# Designing a minibinder against a bacterial GyrI-like domain-containing protein

Target sequence: MDTVALKPRIVTMGEWTAVGLALDCPNYDCQGISELWQRLNAFLGRIDAPRDRYGISIPMPGGKGIHYWTAVRLMPGDAIPAGLDSIAIPSKRYAVWHFHDDPHRLPRAMGDIFSRRLLDAGLHHDPHWVALEHYPAGFLDEQGGKLHCDLMVAIS

Starting binder sequence: MSEKELKKIEKFFNKHIRLLQVAFALEFQKEYNPEDGKKALRELIEKLIEEYKGDEENEDTVEFLEEKKDEL

Computed backbone of the complex, before any changes:
């Protein structure tokens, strides 16, 4: 059974600034990724309003792994808190699939996007890959244990 | 945010987020370094299977990882 729709939405996002924490994942093994999210979530627990969260995957040169960010979008009037970094994310078009299912199914949904869904839609990833996980405020359903997120792949 | 809600968020990221990198890695290894990447990815997948197996909650995750290992 498919965990995401066959066809994506196409969305253009202009340049934006991500504010958060980064991890280098050589050989794609992101051993510290849970701690990275824990640190970001601790910052978010101290501020006044819920924020959308982003996971950002950017390939290392030569395909040797990824640079991974946990972040929020910098909003007008925000200051970057001490202890967080920022990165400019270029303007890009994204193919976007909404995921609403048991969190255990999320890795399979991501794999399906890269191995099949892009091709079936006649789409090609951007040569400078950016993949986004977008977790809106309230992304974990209180009652049912389901996850709401958007899985986004930059396209050319 | 309540302490209960914060713990749910932490559990989600602790348990599931590492597995998203496997899906991403499978596609990048195909494009950039198929031979070296396959070995490193197989070793990562085997490590994650051992980490997650033995808990009924993780049966679908382990099945996913076994399938991807077989595809390498």
């Amino acid at each position: 059974m498919d965990t995401v729709a066959l066809k994506p939405r196409i969305v253009t996002m202009g340049e934006w600034t991500a504010v958060g924490l980064a991890l280098d994942c050589p050989n794609y093994d992101c051993q510290g990724i849970s701690e990275l999210w824990q640190r970001l979530n601790a910052f978010l627990g101290r501020i006044d309003a819920p924020r959308d969260r982003y996971g950002i995957s950017i390939p290392m040169p030569g395909g040797k792994g990824i640079h991974y960010w946990t972040a929020v979008r910098l909003m007008p009037g925000d200051a970057i808190p001490a202890g967080l970094d920022s990165i400019a994310i270029p303007s890009k078009r994204y193919a976007v699939w909404h995921f609403h299912d048991d969190p255990h199914r999320l890795p399979r949904a991501m794999g399906d996007i890269f191995s099949r869904r892009l091709l079936d839609a006649g789409l090609h990833h951007d040569p400078h890959w950016v993949a986004l996980e977008h977790y809106p405020a309230g992304f974990l359903d209180e009652q049912g244990g389901k996850l709401h997120c958007d899985l986004m792949v930059a396209i050319s | 945010m309540s302490e209960k809600e914060l713990k749910k968020i932490e559990k989600f990221f602790n348990k599931h987020i590492r597995l998203l990198q496997v899906a991403f890695a499978l596609e990048f290894q195909k494009e950039y370094n198929p031979e070296d990447g396959k070995k490193a990815l197989r070793e990562l997948i085997e490590k994650l299977i051992e980490e997650y197996k033995g808990d009924e909650e993780n049966e679908d995750t382990v099945e996913f990882l076994e399938e991807k290992k077989d595809e390498l």

All structures and binding outcomes here were computed by a prediction model rather than measured.

## The first helix and its flank

Round 1 combined N to R at position 14, Y to E at position 32 and A to I at position 40, and was predicted to bind as well as the starting design. R14 still touched the target's S34 but lost a backbone hydrogen bond to it. E32 gave up the target's G63, while I40 added its K64. Gains and losses may have cancelled, and the start remained the current lead.

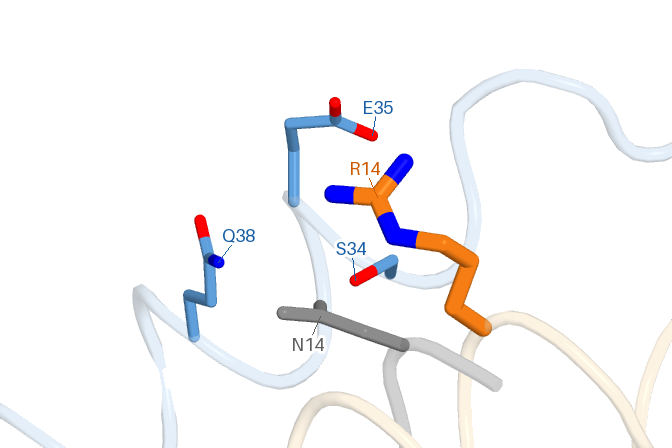
N to R at binder position 14 near target S34, E35 and Q38, with the old side chain gray, the new one orange and target residues blue. Each close-up shows one of several predicted models, with close polar atoms joined by dashes; a bond that most other predictions lack is treated as absent in the text.

Once K to M at position 8 and N to T at position 14 were introduced in round 2, the predicted interaction held steady. M8 traded a hydrogen bond to the target's D141 backbone for packing against its L140, E142 and G145. T14 kept the backbone bond to target S34 and added a hydrogen bond to Q38. Neither mutation was kept.

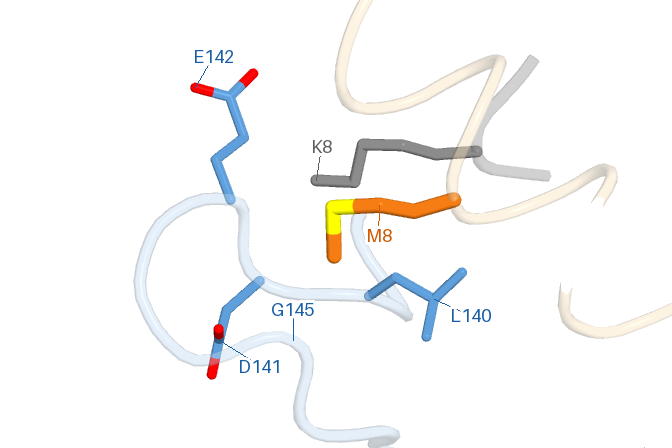
K to M at binder position 8, with target L140, D141, E142 and G145.

In round 3, Y in place of F at position 24 was a neutral change for predicted binding and was left behind. The ring stayed against the target's S57, F114 and A131 and gained a hydrogen bond to its E133, but lost I66 and W129. This site apparently tolerated a polar group.

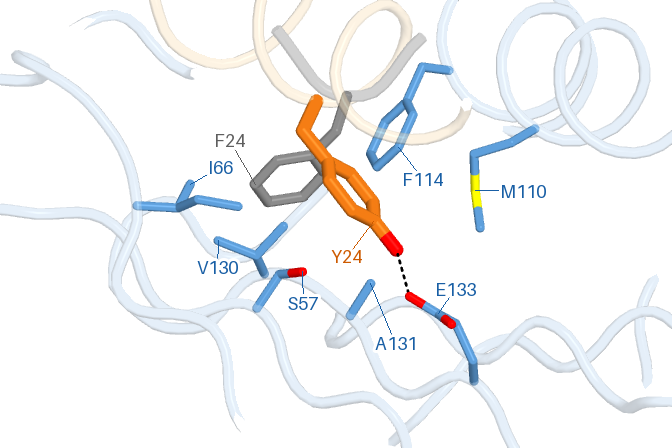
F to Y at binder position 24, with target S57, M110, F114 and E133.

## Contacts from the first and third helices

The call for round 4, F to D at position 64, was that predicted binding went down. F64, on the binder's third helix, had rested on the target's P107 and R108, and with D64 the model found no convincing placement for the binder. A short carboxylate probably could not replace the ring's packing, even near an arginine.

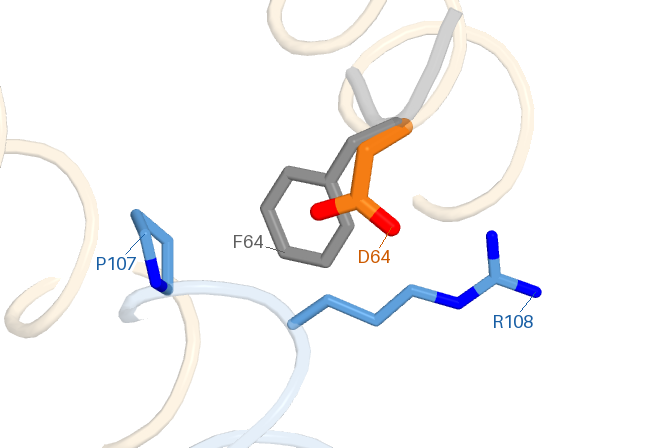
F to D at binder position 64, with target P107 and R108.

Round 5, with Q to H at position 21, E to I at position 27 and E to K at position 57, gave an equally effective binder in the model. Like Q21, H21 lay against the target's C30 and I66. I27 stayed on target F114 and exchanged S115 for H125, while K57 only grazed H104. The current lead stood.

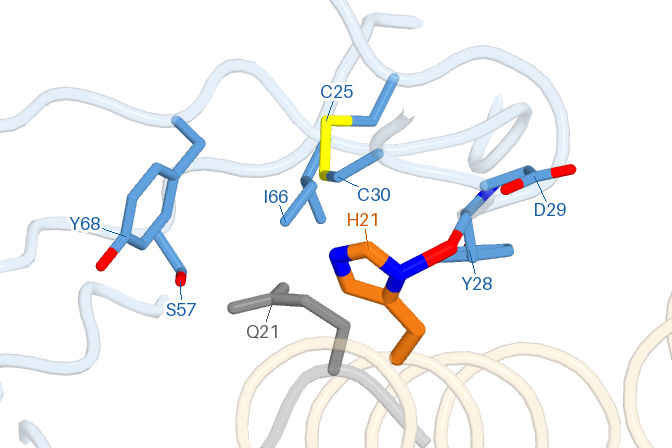
Q to H at binder position 21, with target C30, S57, I66 and Y68.

With F to N at position 13 in round 6, the predicted interaction weakened. F13 had sat among the target's W37, R53, Y135 and F139, and the N13 variant could not be docked with confidence. That largely aromatic patch seemed to need more nonpolar surface than a small amide offers.

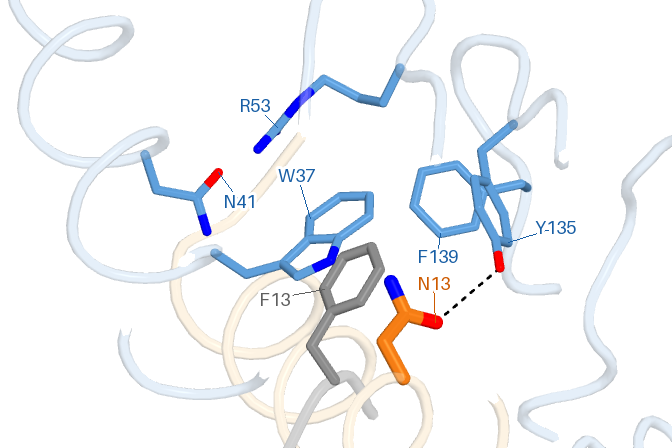
F to N at binder position 13, with target W37, R53, Y135 and F139.

Round 7 brought K to L at position 8, Q to H at position 21 and D to E at position 60, together a large improvement for predicted binding. L8 packed against the target's P103 instead of bonding to its D141 backbone. H21 added target Y68 and a hydrogen bond to S57, while E60 merely brushed H104. The binder's M1 also settled onto target N41, R53 and F139. No single mutation could be credited, especially as H21 had featured in the neutral round 5. All three entered the current lead.

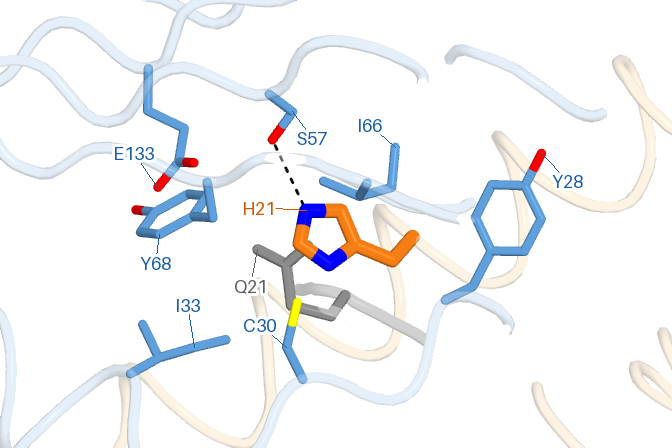
Q to H at binder position 21, with target C30, S57, I66 and Y68.

## The target helix around P107 and F114

For F to Y at position 64 in round 8, the computed verdict was weaker binding. Y64 kept the target's R108 and added its P107, so the contacts did not explain the drop. The hydroxyl may have been costly to shield from water.

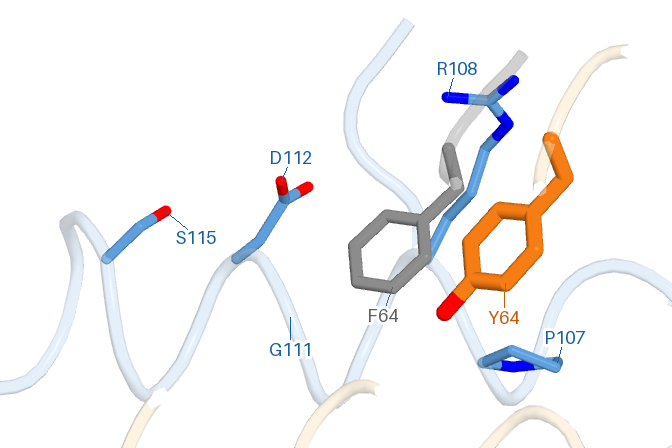
F to Y at binder position 64, with target P107, R108 and G111.

Round 9, A to M at position 23, made a weaker predicted binder than the current lead. A23 had hardly reached the target's G111 and F114, whereas M23 pressed against its M110 and G111. The binder's H21 lost its bond to target S57, and binder K68 came close to the like-charged target R108. The extra bulk plausibly nudged the binder out of position.

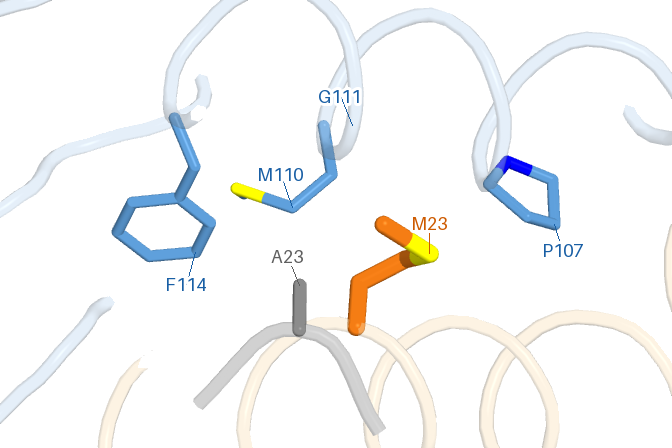
A to M at binder position 23, with target M110, G111 and F114.

When round 10 introduced L to I at position 19 and F to Q at position 24, the modelled interaction strengthened. I19 stayed on the target's P107, and Q24 retained its F114 but let go of I66 and A131. On the binder's third helix, E60 gained a salt bridge to target R105 and T61 reached P107. The binder may simply have seated better overall. Both mutations joined the current lead, their separate contributions unknown.

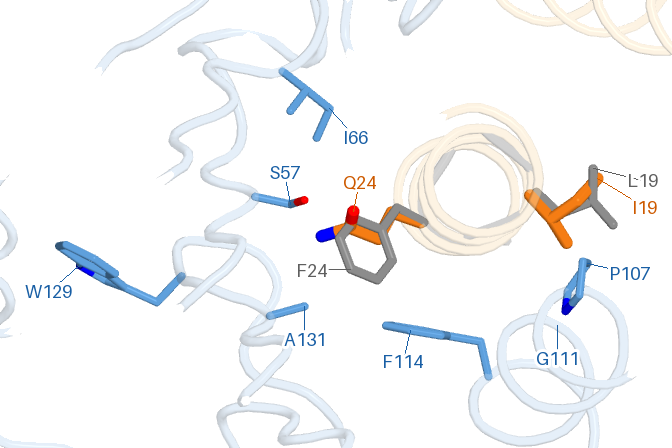
F to Q at binder position 24 and L to I at position 19, with target P107, F114 and W129.

## The edges of the interface

In round 11, E to D at position 27 with E to R at position 31 was a major setback for predicted binding. The shorter D27 held the target's F114 but lost its H125, and R31 left P127 and scarcely met H125. Far along the helix, binder E5 lost its hold on target L140. Either the shortening or the charge reversal could have been responsible.

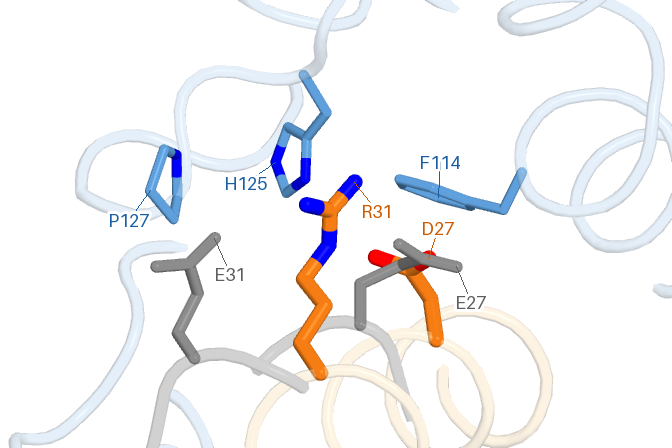
E to D at binder position 27 and E to R at position 31, with target F114, H125 and P127.

Round 12 tried E to M at position 60, and predicted binding fell sharply. E60 had paired with the target's R105 and touched its R108. The uncharged M60 lay against target H104 instead, and the whole binder shifted. An acid probably helped orient the third helix against this basic stretch.

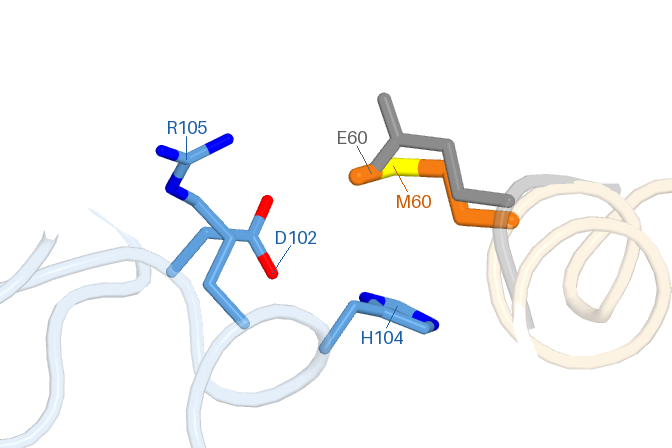
E to M at binder position 60, with the old binder laid onto the new pose, near target D102, H104 and R105.

Round 13, E to Q at position 5 plus T to V at position 61, yielded a far weaker binder in the model. E5 had hydrogen bonded to the backbone of the target's F139 and L140, whereas Q5 merely touched L140. V61 contacted target H104 in place of P107. A carboxylate accepts backbone hydrogen bonds more strongly than an amide, which could explain the loss, although V61 may have contributed.

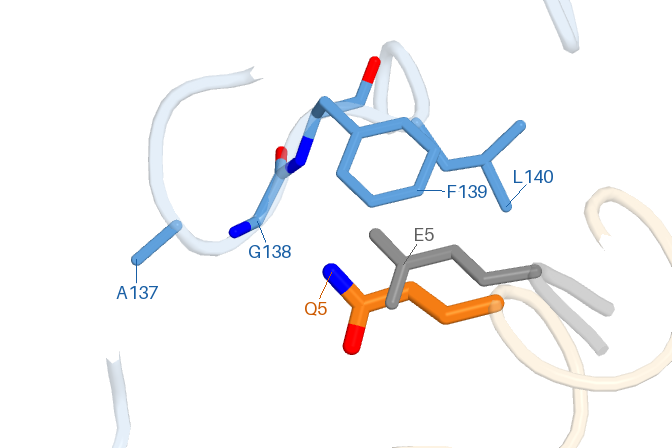
E to Q at binder position 5, with target G138, F139 and L140.

## The target's S57 strand and neighboring patches

Once H to N at position 21 went in for round 14, the predicted interaction grew stronger, and this became the current lead. N21 kept the target's C30 and I66 and the hydrogen bond to its S57, giving up Y68. Binder H16 picked up target P103 and H104, and binder R18 reached Q31. The smaller amide perhaps made the same bond with less crowding.

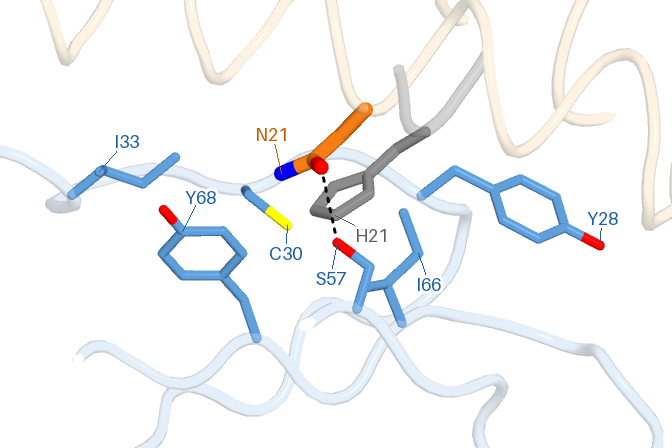
H to N at binder position 21, with target C30, S57, I66 and Y68.

Round 15 paired H to Y at position 16 with N to H at position 21, a severe setback for modelled binding. Y16 touched the target's P103 and H104 just as H16 had. H21 regained target Y68 but made no bond to S57, and binder I17 lost target Y68 and E133. Undoing round 14 probably cost something, and the size of the drop suggested that Y16 did too.

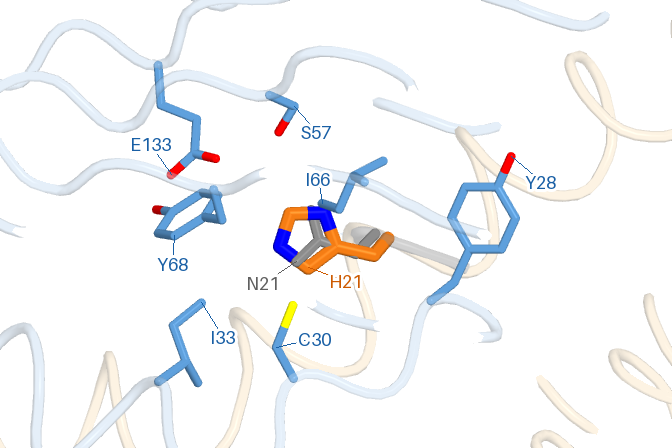
N to H at binder position 21, with target S57, I66, Y68 and E133.

The call for round 16, with H to Y at position 16, Q to I at position 24 and F to Y at position 64, was predicted binding far down. In the current lead, Q24 hydrogen bonded to the target's S57 and W129. I24 packed nearby but could not make those bonds, and binder E27 and F28 also lost target W129. Y16 kept its partners, while Y64 lost target P107. The damage could not be assigned to one mutation.

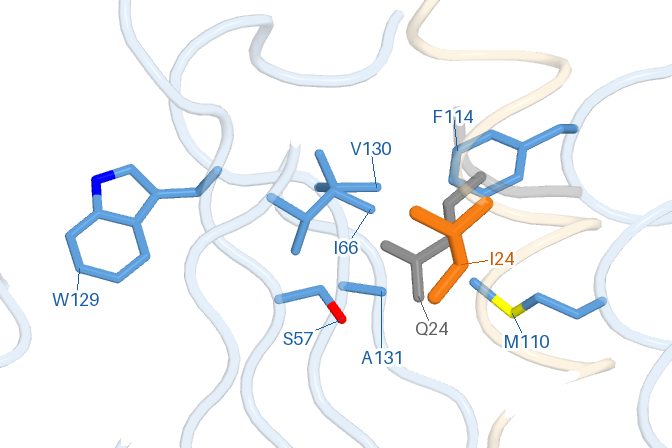
Q to I at binder position 24, with target S57, M110, F114 and W129.

Round 17 took F to Y at position 64 alone and gave a much weaker predicted binder than the current lead. The ring still lay on the target's P107 and R108, but binder N21 lost its bond to target S57. As in round 8, the local contacts offered no explanation.

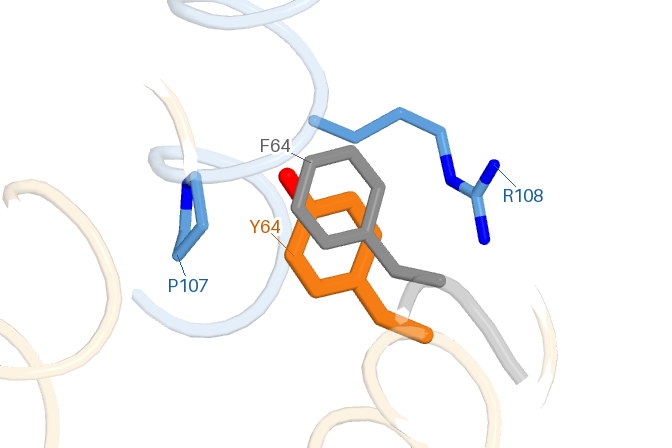
F to Y at binder position 64, with target P107 and R108.

With I to E at position 9 in round 18, the computed interaction weakened greatly. I9 had packed against the target's S34 and W37, with a backbone hydrogen bond to S34. E9 instead touched target F139, hydrogen bonded to N41 and formed a salt bridge with R53. These new links apparently could not repay the lost nonpolar contact with W37.

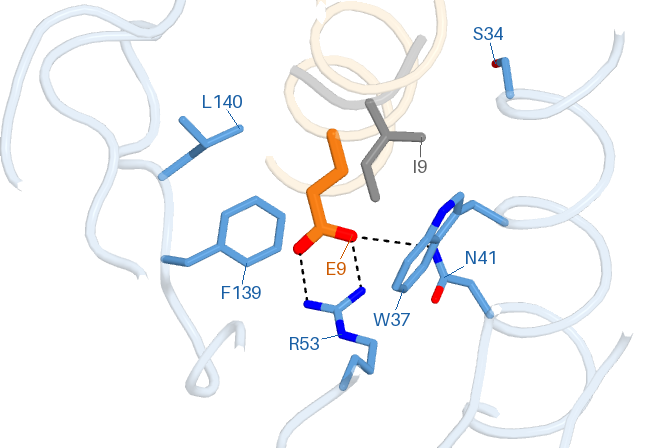
I to E at binder position 9, with target S34, W37, N41 and R53.

## What the target wants from a binder

The best design came from round 14 and was predicted to bind far better than the start, with a confidently modelled interface. It carried K to L at position 8, L to I at position 19, Q to N at position 21, F to Q at position 24 and D to E at position 60.

Final binder sequence: MSEKELKLIEKFFNKHIRILNVAQALEFQKEYNPEDGKKALRELIEKLIEEYKGDEENEETVEFLEEKKDEL

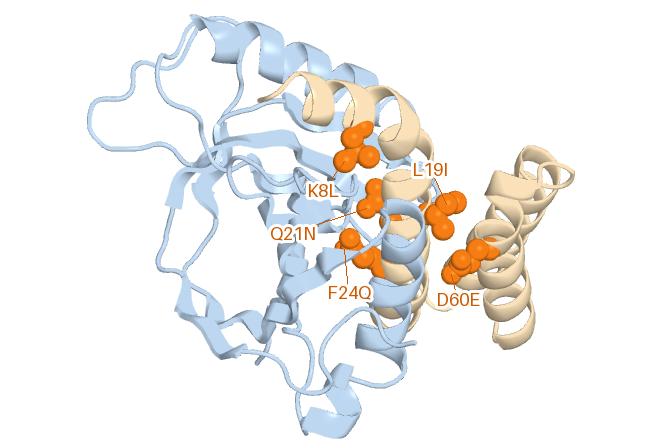
The final complex, with the target pale blue, the binder pale orange and side chains that differ from the start as orange spheres.

The predictions favored a long first helix with nonpolar I9 and F13 against the target's W37 patch, and a small A23 facing its M110. They favored compact amides near target S57: N at binder position 21 and, on less direct evidence, Q at position 24. On the third helix, they preferred F64 over target P107 and R108 and an acidic E60 near H104 and R105. Binder E5, H16, E27, E31 and T61 looked worth keeping, though each was only changed alongside other mutations.

The changes to avoid, by these predictions, were acid at position 9, a small polar residue at 13, bulk at 23, loss of charge at 60, and D or Y at 64. New contacts alone were a poor guide, since M23 and E9 both made them and both lowered predicted binding.